# Minibinder design review: HisH

The target is imidazole glycerol phosphate synthase subunit HisH.

Target sequence: CLGMQLLCAHSEEGDTACLGLIPATVRRFVERPGLRVPHMGWNGLSAQREHPLLHGLGESAQAYFVHSYAVPVNEWTLASADYGEPFSAVVARGNFHGMQFHPERSAAVGARLLRNFLEL

Starting binder: QKNRKYRILELAEGLFFRIPASFAAKYPDFDSMSKKERVELIKKFLRKNGPVGEEYENFYKNLDKIAQ

Here is the predicted structure of the unmutated complex.
Amino acid sequence: CLGMQLLCAHSEEGDTACLGLIPATVRRFVERPGLRVPHMGWNGLSAQREHPLLHGLGESAQAYFVHSYAVPVNEWTLASADYGEPFSAVVARGNFHGMQFHPERSAAVGARLLRNFLEL
Amino acid sequence: QKNRKYRILELAEGLFFRIPASFAAKYPDFDSMSKKERVELIKKFLRKNGPVGEEYENFYKNLDKIAQ
Repeated sequence: CLGMQLLCAHSEEGDTACLGLIPATVRRFVERPGLRVPHMGWNGLSAQREHPLLHGLGESAQAYFVHSYAVPVNEWTLASADYGEPFSAVVARGNFHGMQFHPERSAAVGARLLRNFLEL
Repeated sequence: QKNRKYRILELAEGLFFRIPASFAAKYPDFDSMSKKERVELIKKFLRKNGPVGEEYENFYKNLDKIAQ
């Protein structure tokens, strides 16, 4: 996925330099028994801090993911998810915001996030 | 009730830039901007309202690559 990962300094996908706003490297998930790559399907979101973008999502909010590479949890992470290891699902730095999941495929959670974003 | 202090520019799937509505209002074609136009608007905003200095030159160059 191109979007949120572009905010990082570097990505293992294609050994590519990115925008450099988040000083981290995008890395491929490690396969293990019961945990295939790509990460594909519904997964829960965990808020790392209180933020208006996350308002009203609820404790059991789930989003739909399709990706083989992920941004590590960092100080700009608003929400994380877990797929064998924690990773950033929603990040924000300055005016830039990123979402790893597909909001259009994430039903009410996706719609709520986009609405919150427009109302910040 | 909705209170829109900001407008949103999508630069790539899942990558967004939040810009003040007052700034966006200066551009009547805001809703129809191409990706290149969006990048130029963001750079104008950041040069006026964001950090300046040599450490951000690579960022601006990389941002131009998104427009291409």

All structures and binding changes here are computational predictions, not measurements.

## The central strand and supporting helices

The first mutant changes G to E at position 14, L to Q at 15 and L to I at 46. Binder G14 shares a backbone hydrogen bond with target M99, L15 rests against target G3, L6 and L7, and L46 meets target F96. Predicted binding is greatly reduced, and the starting design remains the baseline. No reliable bound arrangement emerges, perhaps because polar side chains suit this largely nonpolar patch poorly.

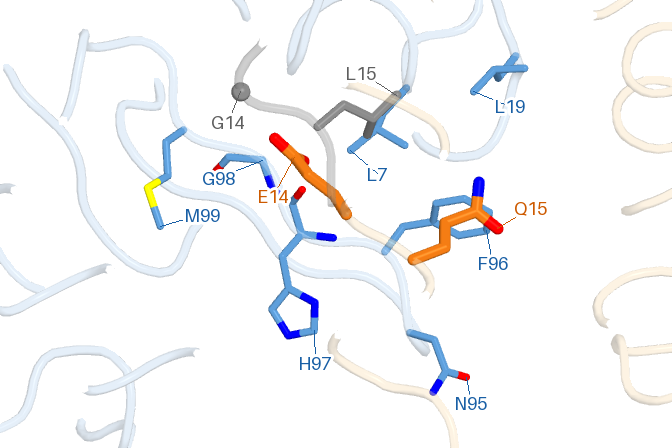
Mutations at binder positions 14 (G to E) and 15 (L to Q) are overlaid on the earlier pose, with old side chains gray, new ones orange and target residues, including L7 and M99, blue. Throughout, dashed lines are the polar contacts of just the one model drawn; the text follows the consensus of the predictions, so the two can differ.

Next come F to L at position 16 and F to H at 45. Binder F16 pairs its backbone with target H97 and touches target F117, while F45 grazes target N95. The mutant comes out far behind in the prediction. L16 keeps those contacts and adds target M99, but H45 has no lasting partner, and binder L15 loses target L6 amid other shifts. Either mutation may unsettle the strand.

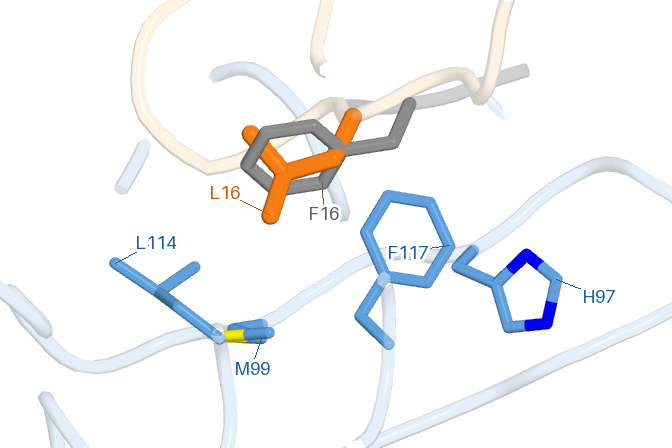
F to L at binder position 16, with target H97, M99 and F117.

Another mutant changes the same F to Y at position 16, with I to V at 42 and N to Q at 62. Binder I42 brushes target F96; N62 hydrogen-bonds to the backbone of target C18 and touches target L19. The combination is predicted to improve binding and becomes the baseline. Y16 adds packing against target H97 and M99, V42 stays marginal, and Q62 trades its hydrogen bond for packing. Broader aromatic contact may help, though no mutation is tested alone.

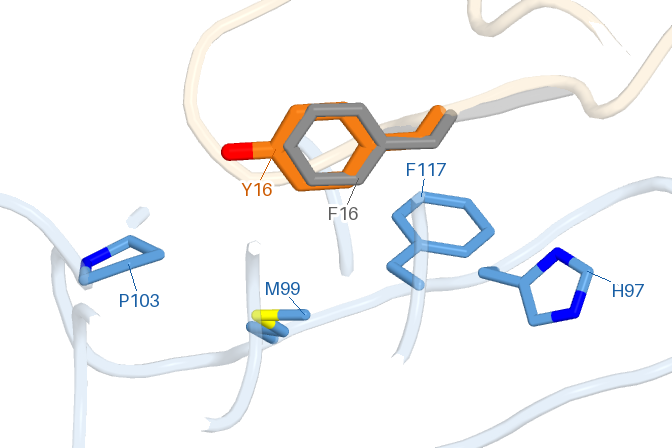
F to Y at binder position 16, with target H97, M99 and F117.

## The C-terminal helix and outlying loops

R to Q at position 4 accompanies F to Y at 59. Binder R4 lies against target L118, and F59 against target L19, L21 and F96. The pair is expected to reduce affinity. Q4 hydrogen-bonds to the backbone of target L118, while Y59 loses target L19. A hydroxyl may be unwelcome in this hydrophobic cluster.

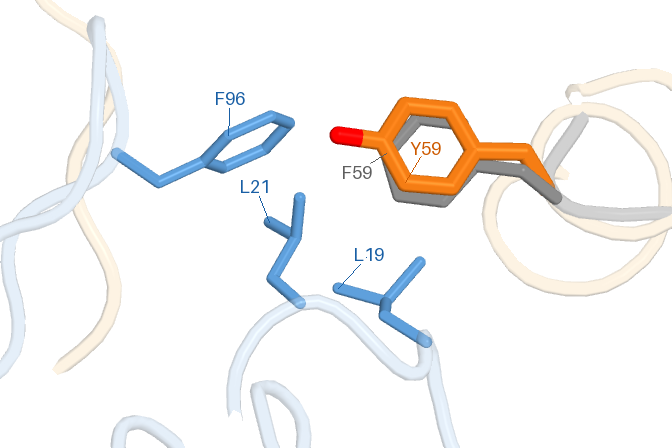
F to Y at binder position 59, with target L19, L21 and F96.

The next mutations are Q to M at position 62 and I to K at 66. Binder Q62 touches target C18 and L19, and I66 bridges target L6 and L19. Predicted binding falls sharply. M62 adds target A17, but K66 retains only target L6. Placing a charge beside two leucines is a plausible cost.

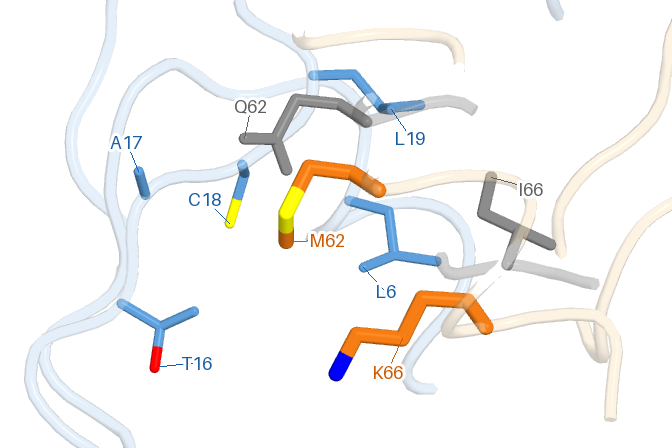
Q to M at binder position 62 and I to K at 66, with target L6, C18 and L19.

D to N at position 29 and A to G at 67 alter binder residues with no persistent target contact. This mutant comes out ahead in the prediction, and both mutations carry forward. Neither new residue engages the target, although binder R4 gains a hydrogen bond to the backbone of target L118. The contacts offer no direct explanation.

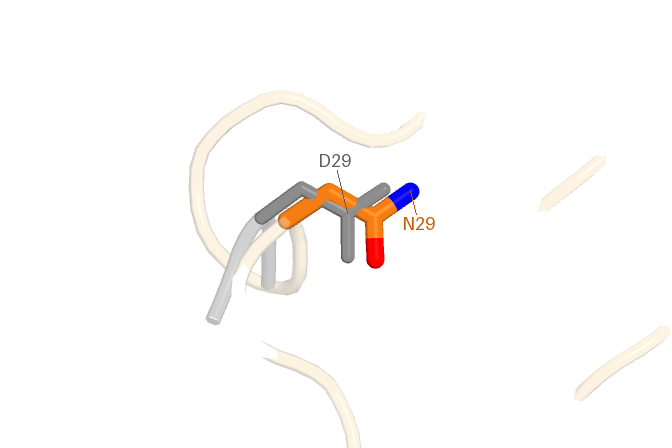
D to N at binder position 29, with no target residue close enough to draw.

## Around target N95 and F96

One mutant pairs R to Q at position 18 with Q to Y at 62. Binder R18 makes backbone hydrogen bonds with target N95 and lies against target H97 and L120; Q62 now touches target A17, C18 and L19. The pair is predicted to impair binding. Y62 keeps the same partners, while Q18 holds target N95 but loses target L120. Binder L15 and Y16 also shed contacts, suggesting a less snug strand.

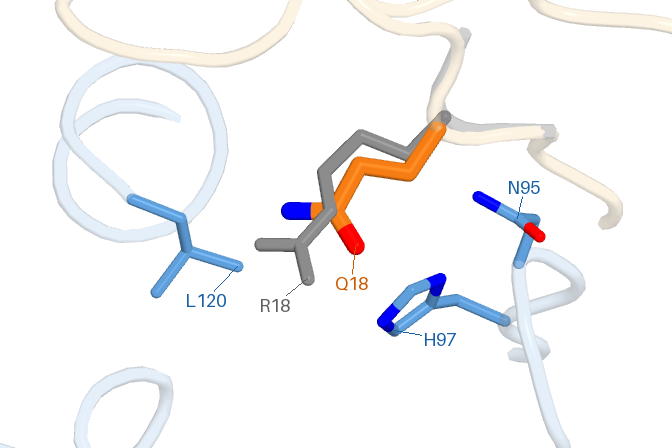
R to Q at binder position 18, with target N95, H97 and L120.

F to L at position 17, I to L at 19 and F to Y at 59 come together. Binder F17 sits against target N95 and F96, I19 skims target N95, and F59 occupies its hydrophobic cluster. Expected affinity drops steeply. All three replacements keep their partners, although binder Y16 stops packing against target H97. Since Y59 retains target L19 here, losing that contact cannot explain both tyrosine results; side-chain shape and polarity may matter more.

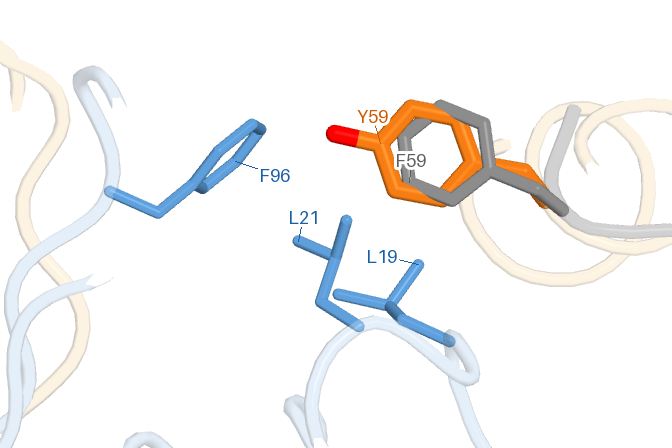
F to Y at binder position 59, beside target L19, L21 and F96.

F to M at position 17 and R to L at 18 change the binder neighbours covering target N95, F96, H97 and L120. The prediction puts this mutant behind the baseline. Those contacts persist and L18 adds target F117, but binder R4 loses its hydrogen bond and Y16 its packing against target H97. Reaching target L120 thus seems insufficient; the original ring, or arginine's length and charge, may contribute.

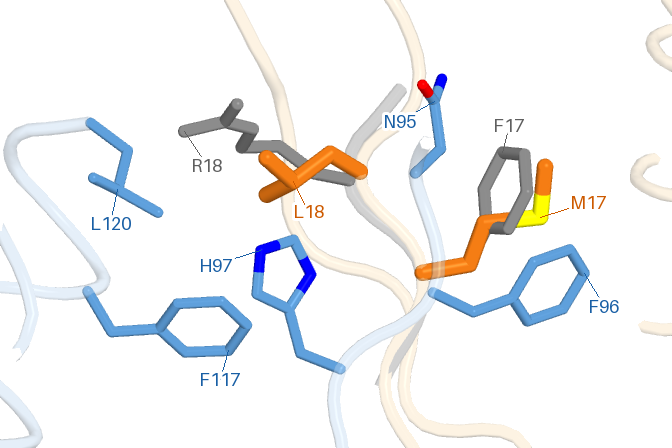
F to M at binder position 17 and R to L at 18, with target N95, F96, H97 and L120.

The next mutant carries F to Y at position 23, F to Y at 45 and P to V at 51. Of these binder residues, only F45 even grazes the target, at N95. The set is expected to enhance affinity and becomes the baseline. None of the new residues contacts the target consistently, so the interface does not explain the gain. An effect on the binder's own fold is possible.

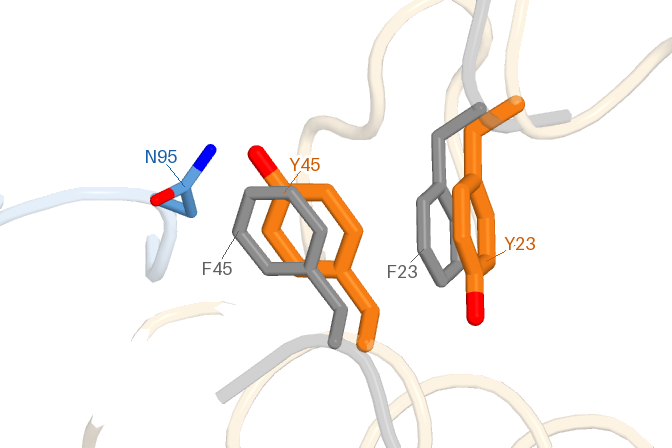
F to Y at binder positions 23 and 45, with target N95.

R to H at position 18 joins F to M at 59 and Q to L at 62. Binder R18 spans target N95, H97 and L120, while F59 and Q62 both touch the patch around target L19. Predicted binding is reduced. H18 gains a hydrogen bond to target H97 but loses target L120, M59 keeps only target L21, and L62 loses target A17. The new bond apparently cannot offset the thinner packing.

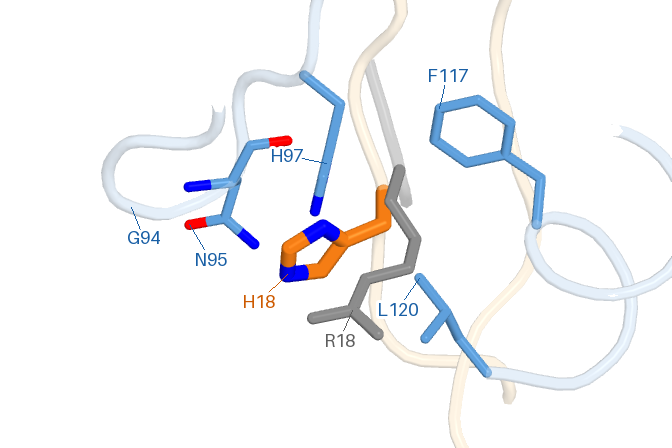
R to H at binder position 18, with target N95, H97 and L120.

R to N at position 4 is tried with F to L at 17. Binder R4 now only brushes target L118, and F17 still meets target N95 and F96. These mutations are predicted to impair binding. Both replacements keep their partners, but binder R18 loses its backbone pairing with target N95 and its packing against target H97, while gaining a bond to the target L120 backbone. The F17 ring may help position its neighbours.

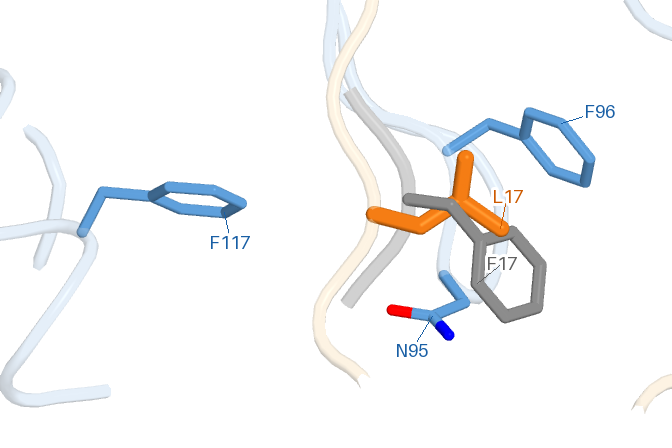
F to L at binder position 17, with target N95 and F96.

## Around target G3, H97 and M99

A further mutant changes Y to V at position 16, N to F at 58 and F to I at 59. Binder Y16 covers target H97, M99 and F117, N58 hydrogen-bonds to the target C18 backbone, and F59 touches target L19, L21 and F96. It comes out far behind in the prediction. V16 loses target M99, F58 replaces the hydrogen bond with packing, and I59 keeps only target L21. The shorter, branched side chains probably underfill both aromatic sites.

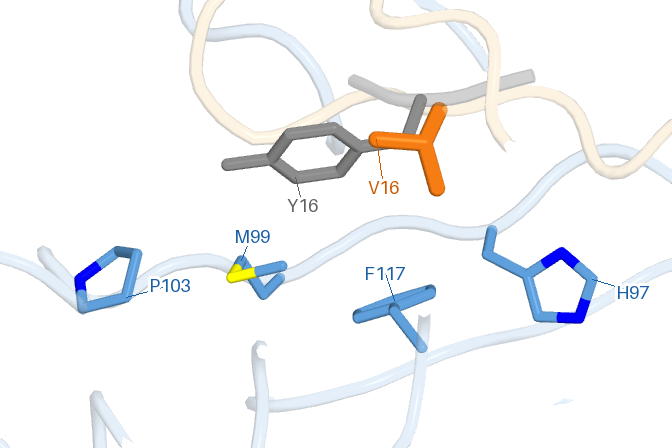
Y to V at binder position 16, with target H97, M99 and F117.

E to F at position 13 comes with Y to F at 16 and F to Y at 17. Binder E13 touches target C1 and pairs its backbone with target G3, while Y16 and F17 line the target strand around F96 and H97. Predicted binding is severely impaired. The model finds no dependable pose, so the cause is uncertain. Because the starting design accommodates F16, the other two mutations are likelier to be disruptive.

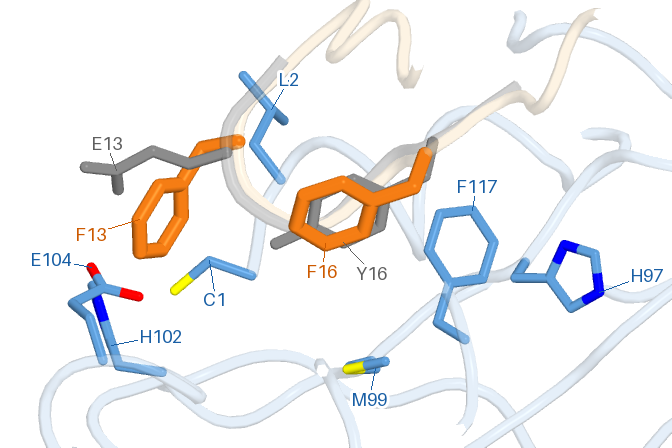
E to F at binder position 13 and Y to F at 16, with target C1, H97, M99 and H102.

Q to Y at position 1 accompanies L to F at 15. Binder Q1 has no regular partner, whereas L15 nestles against target G3, L6 and L7. The pair is expected to reduce affinity greatly. Y1 remains unengaged, and F15 leaves target L6 while reaching target L19 and F96. The ring may be too bulky to sit where leucine does.

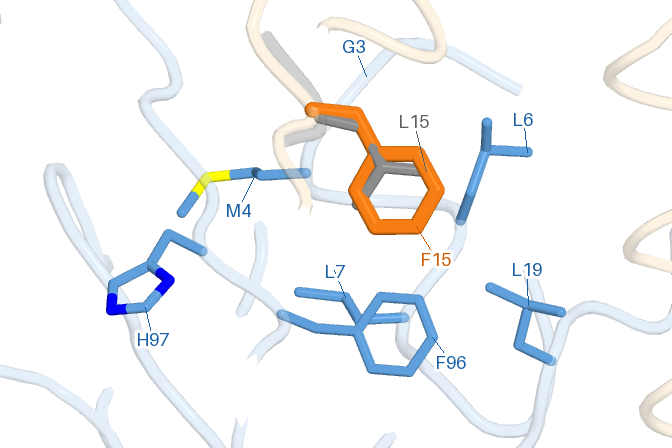
L to F at binder position 15, with target G3, L6, L7, L19 and F96.

E to S at position 13, Y to A at 16 and F to L at 59 all shrink side chains. Binder E13 meets target C1 and G3, Y16 covers target H97, M99 and F117, and F59 spans target L19, L21 and F96. The mutant trails the baseline in the prediction. S13 merely grazes target G3, A16 keeps its backbone bond but packs only against target F117, and L59 loses target F96. Reduced burial is a likely cause.

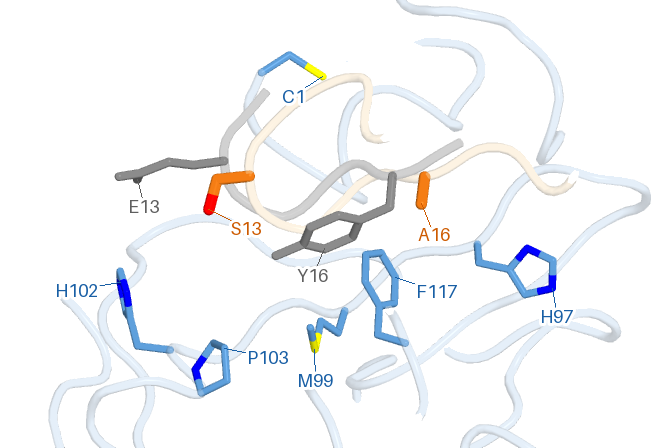
E to S at binder position 13 and Y to A at 16, with target C1, H97, M99 and F117.

## The whole interface

Best design: QKNRKYRILELAEGLYFRIPASYAAKYPNFDSMSKKERVELVKKYLRKNGVVGEEYENFYKQLDKIGQ

This binder carries Y16, Y23, N29, V42, Y45, V51, Q62 and G67 as its changes. Its predicted binding is far better than the starting design's, and its interface is modelled with confidence.

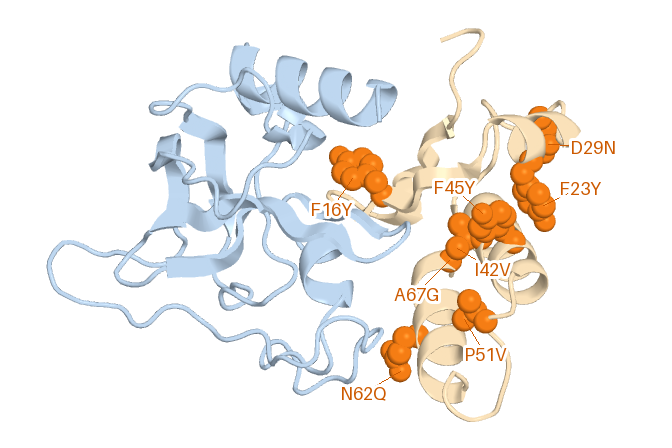
The final complex, with the target pale blue, the binder pale orange and side chains that differ from the start as orange spheres.

The predictions favor a binder loop and strand whose backbone at positions 13, 14, 16 and 18 pairs with target G3, M99, H97 and N95, respectively. Along it, they favor keeping E13 and G14, with leucine at 15 against target L6 and L7, tyrosine at 16 across target H97, M99 and F117, phenylalanine at 17 on target F96, and arginine at 18 reaching target L120.

On the binder's C-terminal helix, they favor hydrophobic F59, L63 and I66 around target L19, with polar N58 and Q62 beside target C18. They disfavor mutants that shrink positions 16, 17 or 59, add a hydroxyl at 17 or 59, put a polar or aromatic residue at 15, or place a charge at 14 or 66. Every mutant combines mutations, so these preferences for individual positions remain inferences.